Researcher: The target is the C-type lectin domain of the secretory phospholipase A2 receptor from Pongo abelii.

Target sequence: YQDAEYLFHTFASEWLNFEFVCSWLHSDLLTIHSAHEQEFIHSKIKALSKYGASWWIGLQEERANDEFRWRDGTPVIYQNWDTGRERPVNNQSQRCGFISSITGLWGSEECSVSMPSICK

Starting minibinder sequence: MASRRAEEMNDFFVIIIWPERSPDDPGRWEEFEETLSVTPDMSLEEALRELEAFYLRLLARSSNPAEVEELKDGLLSLIRWYFREVNQ

This is the structural model for those sequences.
Amino acid sequence: YQDAEYLFHTFASEWLNFEFVCSWLHSDLLTIHSAHEQEFIHSKIKALSKYGASWWIGLQEERANDEFRWRDGTPVIYQNWDTGRERPVNNQSQRCGFISSITGLWGSEECSVSMPSICK
Amino acid sequence: MASRRAEEMNDFFVIIIWPERSPDDPGRWEEFEETLSVTPDMSLEEALRELEAFYLRLLARSSNPAEVEELKDGLLSLIRWYFREVNQ
């Protein structure tokens, strides 16, 4: 967190595209491991909310209707899910995680939806 | 109300934010921010000039010039990809 560099990308694209983008920049899609890191990220994307209400982070479902994991392999210990928003109705696709610039809470969406993103 | 024209692409901004310790108070953390701004209206040549300016600003602040150069190379790849997506 305090020794980390963050790259905020304001253009919208699919989650998988940002996996490549972050890799080009020797980074990964964002992981959030503490409430202090969560507050820092939320404050920054709140200031950037005109570029998007939802921002891709490094959460991906391993299998449909399974646990989300951080894509960099680190464990998901700290969580900030929007209760009841983890699994939208009638969706069987593999899902990816995002953070709301409005509320700071995490949600999930089809990985093919376009959103801005964050690398760490 | 936000609106988009079919002919316009989203602006492309890369914003780097990193914390550093305050030089006046080592117990405090400060945030530094540098922005690379590339828009669909730019030519590739114009975007590369913006990248060079951004690189020089980062280099002036960095104690690790090899790391800044790696970032520049990655951003070059990103800009080239962006223009293929936007301008064919």
């Amino acid at each position: 967190y305090q020794d980390a560099e963050y790259l905020f990308h304001t253009f919208a694209s699919e989650w998988l595209n940002f996996e490549f983008v972050c890799s080009w920049l020797h980074s990964d899609l964002l992981t959030i491991h503490s409430a202090h890191e969560q507050e820092f990220i939320h404050s920054k994307i709140k200031a950037l909310s005109k570029y998007g209400a939802s921002w891709w982070i490094g959460l991906q479902e391993e299998r449909a209707n399974d646990e989300f994991r951080w894509r960099d392999g680190t464990p998901v210990i700290y969580q900030n899910w929007d209760t009841g928003r983890e699994r939208p109705v009638n969706n069987q696709s593999q899902r990816c995680g995002f953070i709301s610039s409005i509320t700071g809470l995490w949600g999930s969406e089809e990985c093919s939806v376009s959103m801005p993103s964050i690398c760490k | 109300m936000a609106s988009r024209r079919a002919e316009e692409m989203n602006d492309f901004f890369v914003i780097i934010i990193w914390p550093e310790r305050s030089p006046d108070d080592p117990g405090r953390w400060e945030e530094f921010e540098e922005t690379l701004s590339v828009t669909p209206d730019m030519s590739l040549e114009e975007a590369l000039r913006e990248l060079e300016a951004f690189y020089l600003r980062l280099l002036a602040r960095s104690s690790n010039p090899a790391e800044v150069e790696e970032l520049k190379d990655g951003l070059l790849s990103l800009i080239r990809w962006y223009f293929r997506e936007v301008n064919q």

Modeller: All the structures and binding outcomes here are predicted rather than measured.

Researcher: What does E70→Q, in the binder's third helix, do?

Modeller: The modelled interaction stays about the same. Glutamate only grazes the target's H26, and so does glutamine, which has a similar shape without the charge. That charge seems to count for little here, and the starting design remains the best design so far.

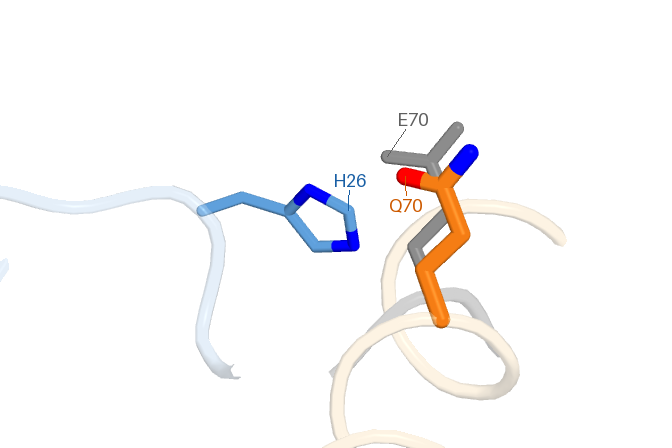
E70→Q beside the target's H26, with the old side chain in gray, the new one in orange and the target in blue. These views use one predicted model apiece and draw its polar contacts as dashes; the text counts only contacts that most of the models share.

Researcher: And E70→N at the same position?

Modeller: Predicted binding is again level with the start. Asparagine is a shorter amide than glutamine, yet it has the same marginal contact with the target's H26. Neither amide offers an advantage, so E70 stays.

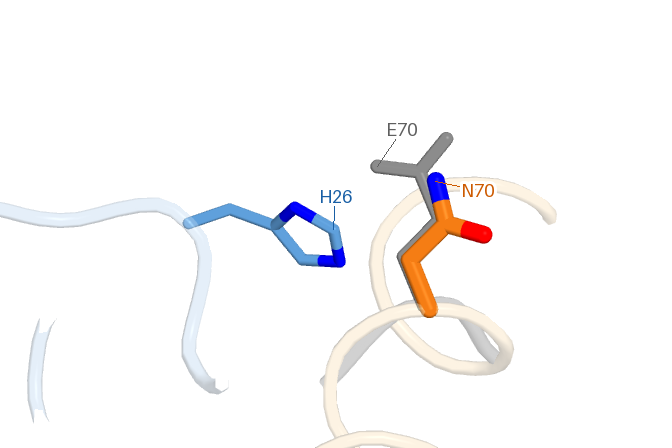
E70→N, shown with the target's H26.

Researcher: How does V14→I, in the binder's first strand, fare?

Modeller: It makes no real difference to the modelled interaction. Valine rests against the target's L7 and H9, and isoleucine meets the same residues. Both are branched hydrophobic side chains well suited to a strand, and the extra carbon finds no new partner. V14 is kept.

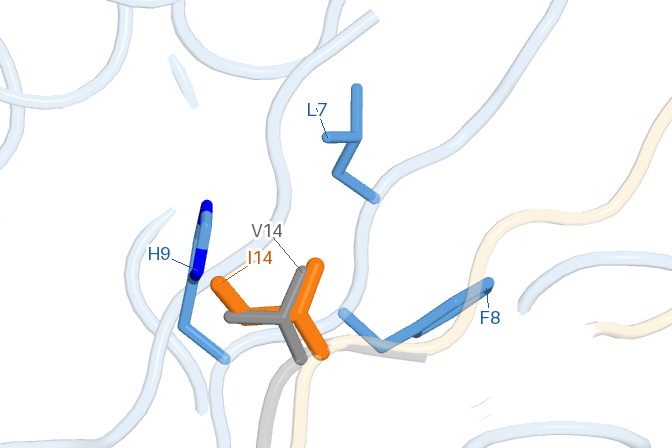
V14→I next to the target's L7, F8 and H9.

Researcher: What about G74→S in the third helix?

Modeller: The modelled interaction gets weaker. The binder's G74 lies just within reach of the target's W24 and L25. With serine, the binder cannot be placed reliably on the target, so there are no new contacts to interpret. Glycine may leave room for the helix to approach closely, where even a small side chain would crowd it, but that is an inference. The change is dropped.

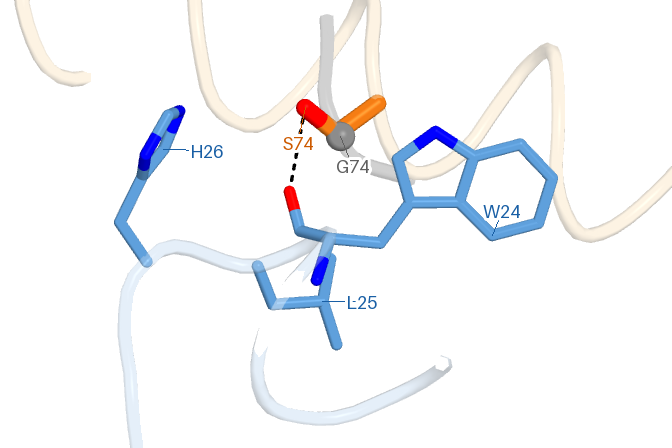
G74→S with the target's W24, L25 and H26.

Researcher: What happens with E31→D in the second strand?

Modeller: This design is predicted to bind about as well as the start. Glutamate forms a salt bridge with the target's K44 and leans on its F40. The shorter aspartate keeps the charge pairing but gives up the contact with F40, apparently at little cost. E31 stays.

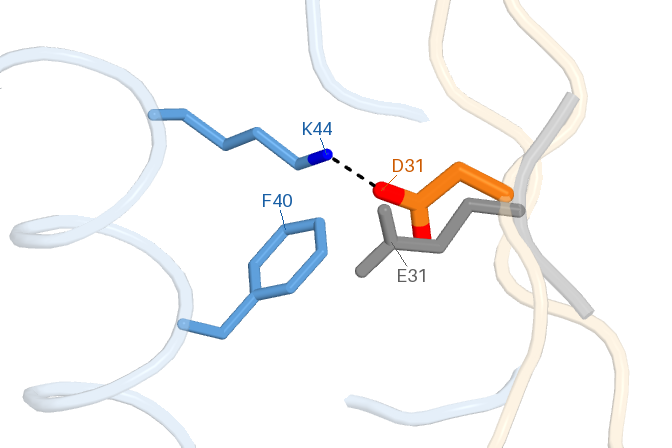
E31→D near the target's F40 and K44.

Researcher: And I17→L, back in the first strand?

Modeller: The computed interaction holds steady. The binder's I17 makes a backbone hydrogen bond with the target's Y6 and nestles against F8, F40 and K44. Leucine shows none of those contacts and only brushes the target's E5. The contacts don't explain why that loss costs so little. I17 is retained.

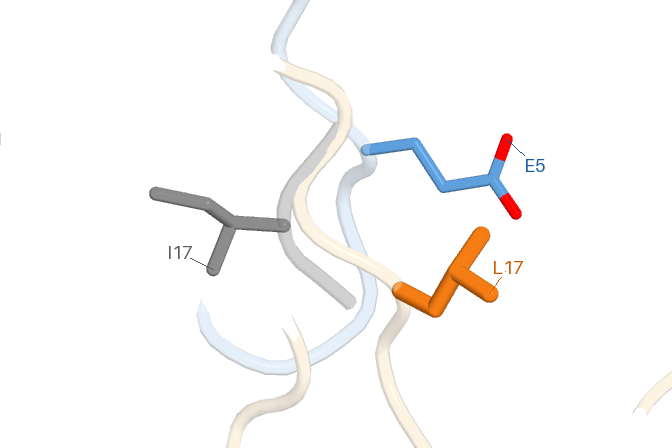
I17→L near the target's E5, with the old binder superimposed on the new pose.

Researcher: What comes of S77→N in the third helix?

Modeller: There is no appreciable shift in predicted binding. Serine and asparagine are both small and polar, and each only skims the target's W24. The start is still the best design so far.

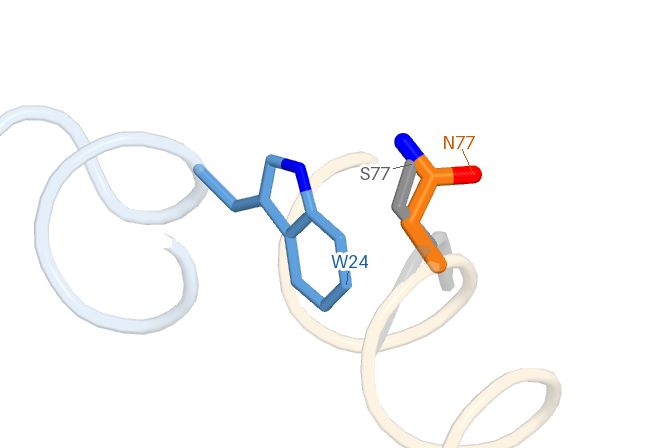
S77→N alongside the target's W24.

Researcher: How about D11→N, in the loop before the binder's first strand?

Modeller: The modelled interaction is essentially unchanged. Aspartate has glancing contact with the target's T10 and F11, and asparagine with F11 alone. Neutralizing this loosely engaged side chain seems to matter little, and the change is not kept.

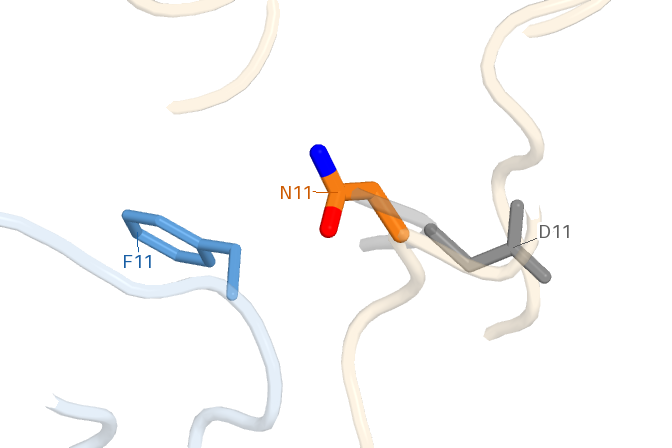
D11→N with the target's F11.

Researcher: And D11→A?

Modeller: That also leaves predicted binding where it was. Alanine sits at the fringe of the target's T10 and F11, as aspartate does. With an acid, an amide and a methyl group all faring alike, this side chain probably contributes little. D11 stays.

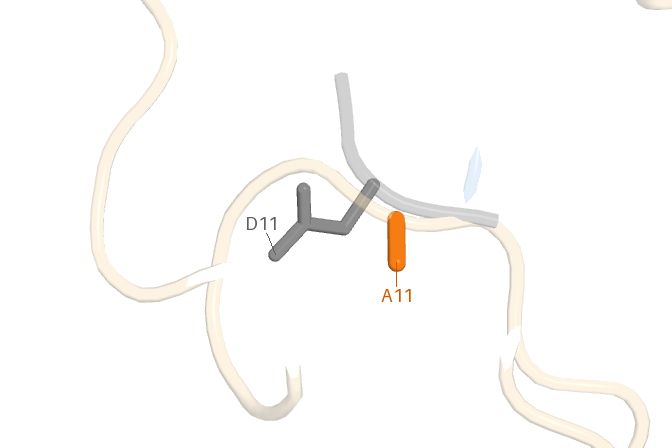
D11→A, with no target residue close enough to be drawn.

Researcher: What does E67→R do in the third helix?

Modeller: The modelled interaction gets much stronger. The binder's E67 puts a negative charge close to the target's E5, which is also negative. Arginine forms a salt bridge with E5 instead, and hydrogen bonds to the target's S27 and the backbone of its L25. Elsewhere, the binder's E70 settles against the target's H26, while the binder's I17 loses contact with the target's F40.

The likely reason for the gain is that repulsion becomes attraction, with arginine's long side chain also bringing hydrogen bond donors to nearby partners. This becomes the best design so far.

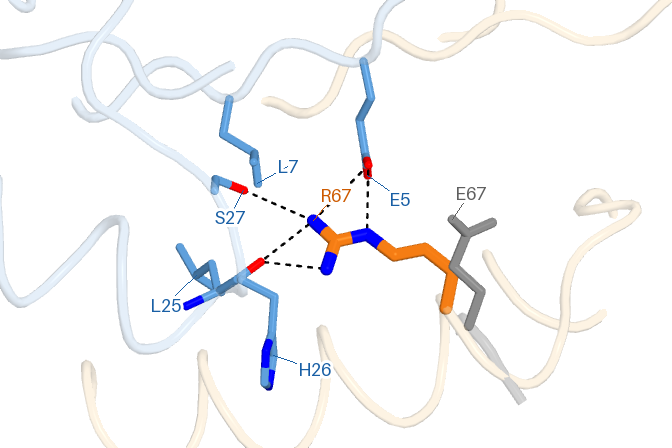
E67→R among the target's E5, L7, L25, H26 and S27.

Researcher: With R67 in place, what about F13→K in the first strand?

Modeller: It strengthens the modelled interaction. Phenylalanine hydrogen bonds to the target's T10 through its backbone and lies against T10 and Y51. Lysine keeps all of that, its long carbon chain standing in for the ring, so the contacts alone don't account for the gain. A polar tip may simply suit this spot better. K13 joins R67 in the best design so far.

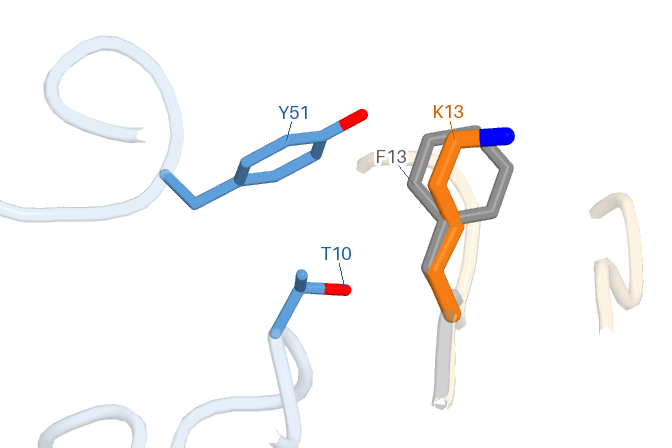
F13→K beside the target's T10 and Y51.

Researcher: And its neighbour, F12→L, on top of those?

Modeller: The predicted interaction grows stronger. The binder's F12 rests on the target's F11, whereas the smaller leucine only grazes T10 and F11. The added contacts are elsewhere: the binder's W81 meets the target's S13, its E85 meets the target's F11, and its P19 is back against the target's Q2. The binder's L78, meanwhile, comes away from the target's W24.

Removing the ring may let the third helix settle differently around the target's F11. The best design so far now carries L12, K13 and R67.

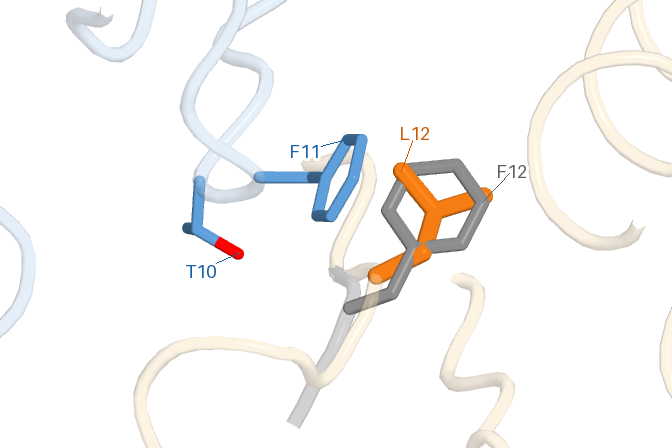
F12→L next to the target's T10 and F11.

Researcher: How does K13→Q compare with that design?

Modeller: The two are about equal in predicted binding. Glutamine keeps the backbone hydrogen bonds and close contact with the target's T10, but hydrogen bonds to Y51 where lysine lies against it. The binder's L12 also closes on the target's F11. A positive charge therefore seems unnecessary at this position, though K13 stays.

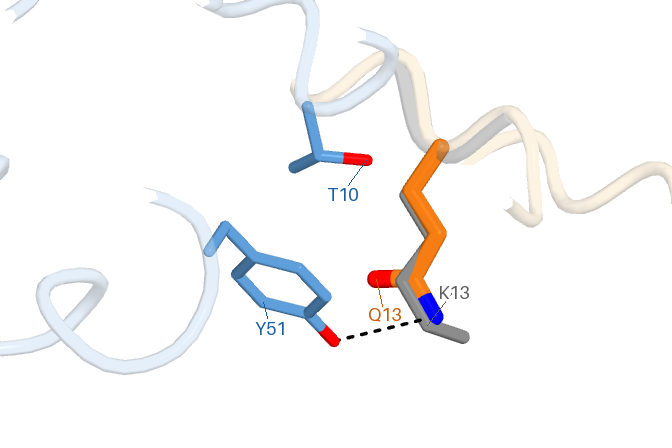
K13→Q with the target's T10 and Y51.

Researcher: What about K13→H?

Modeller: The modelled strength hardly moves. Histidine preserves lysine's contacts with the target's T10 and Y51 and adds a hydrogen bond to Y51. The binder's L12 and W81 also pick up the target's F11 and F18, respectively. These additions bring no clear benefit, and several polar side chains appear to serve equally here. K13 is kept.

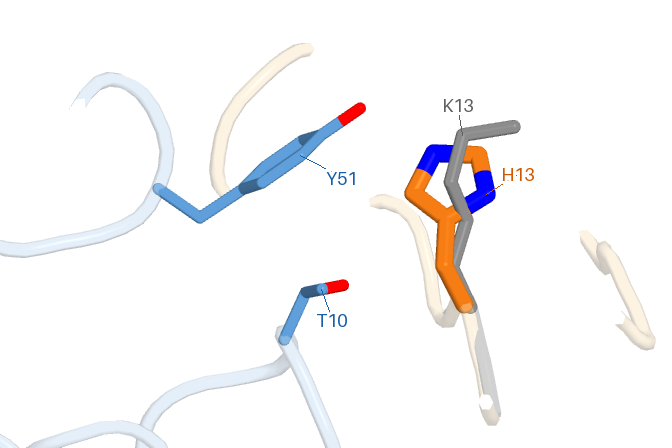
K13→H, shown beside the target's T10 and Y51.

Researcher: What is the result of E31→Y in the second strand?

Modeller: Predicted binding is on a par with the best design so far. The salt bridge to the target's K44 goes, and tyrosine instead lies against the target's Q2 and hydrogen bonds to its backbone. The new contacts may offset the loss, or neither arrangement may contribute much. E31 remains.

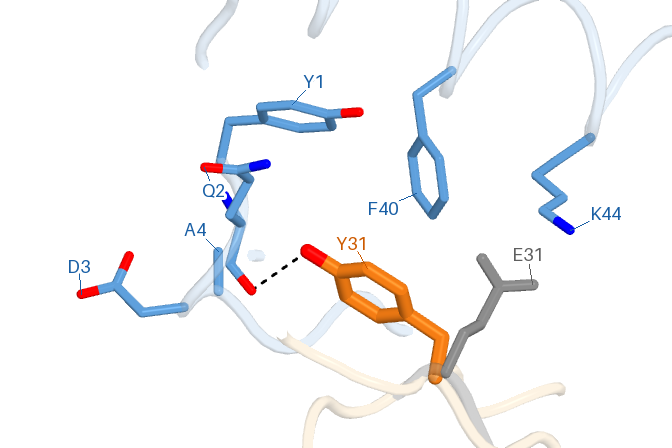
E31→Y with the target's Y1, Q2, D3, A4, F40 and K44.

Researcher: And L75→V in the third helix?

Modeller: It leaves the modelled interaction much as it is. Leucine makes hydrophobic contact with the target's L25, which the shorter valine scarcely reaches, while the binder's L12 gains contact with the target's F11. A smaller hydrophobic residue seems tolerated, but the change is not carried forward.

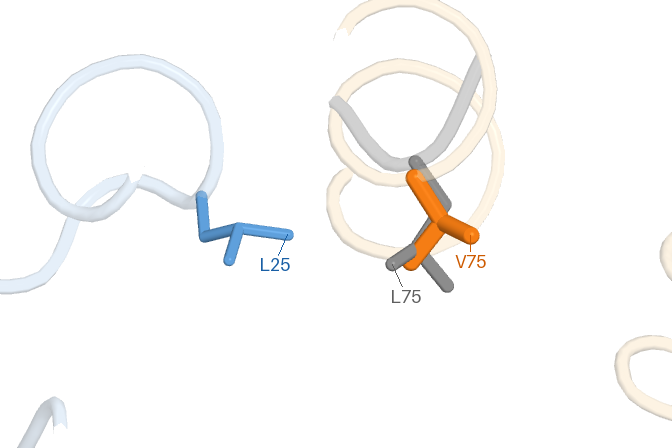
L75→V near the target's L25.

Researcher: How does E31→V turn out?

Modeller: The computed interaction is neither clearly stronger nor weaker. Valine cannot form glutamate's salt bridge with the target's K44 and finds no lasting contact of its own. Since nothing replaces the bridge this time, it is probably dispensable, which also fits the aspartate and tyrosine results. E31 stays.

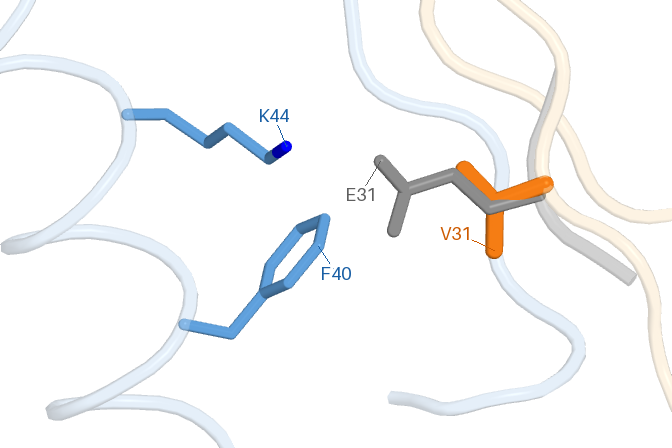
E31→V alongside the target's F40 and K44.

Researcher: What does I17→Y do in the first strand?

Modeller: Predicted binding comes out about the same. Like isoleucine, tyrosine makes the backbone hydrogen bond to the target's Y6 and sits against F8 and K44, and its larger ring also reaches F40. The binder's L12 gains contact with the target's F11, while its P19 loses the target's Q2. There appears to be room for an aromatic ring but no net reward, so I17 is kept.

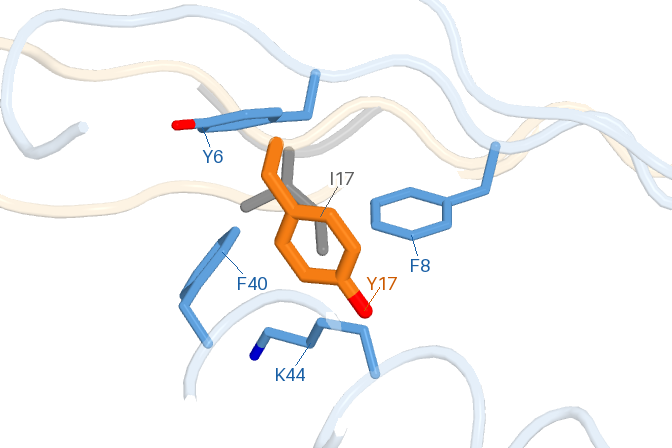
I17→Y among the target's Y6, F8, F40 and K44.

Researcher: Which design is best overall?

Modeller: The one combining E67→R, F13→K and F12→L. Its modelled interaction is much stronger than the starting design's, and its interface is predicted with confidence.

Its sequence: MASRRAEEMNDLKVIIIWPERSPDDPGRWEEFEETLSVTPDMSLEEALRELEAFYLRLLARSSNPARVEELKDGLLSLIRWYFREVNQ

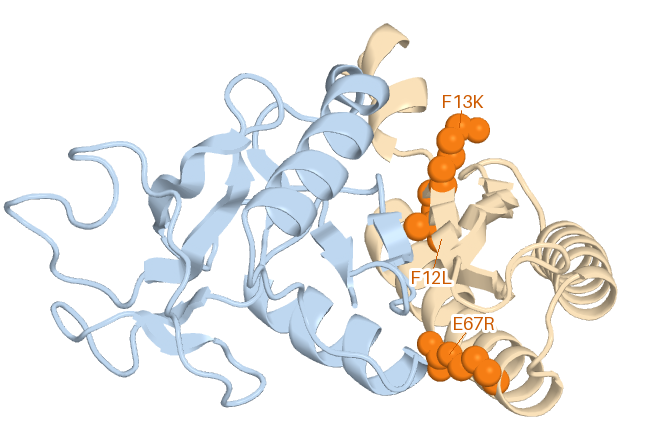
The whole final complex, with the target in pale blue, the binder in pale orange and the side chains that differ from the start as orange spheres.

Researcher: So what does this target want from a binder?

Modeller: The predictions favor a strand and a helix working together. Along the strand, binder positions 13, 15 and 17 pair backbone to backbone with the target's T10, F8 and Y6. Hydrophobic side chains at binder positions 14 to 17 cover the target's L7, F8, H9, K44 and L48. From the helix, the binder's L71, L75 and L78 meet the target's L7, L25 and V21, while its large aromatic W81 spans a patch including the target's F11, V21 and W24. Several of these, including I15 and W81, are never varied, so their role is inferred from contacts alone.

The clearest predicted preference is for arginine at binder position 67, complementing the target's E5 and hydrogen bonding to its L25 and S27. The predictions also favor leucine over phenylalanine at binder position 12 and a polar residue at 13, where glutamine and histidine do about as well as lysine. Binder positions 11, 31, 70 and 77 look indifferent to the changes tried. What the predictions advise against is an acidic side chain facing the target's E5, and replacing the binder's G74, where even serine weakens the modelled interaction.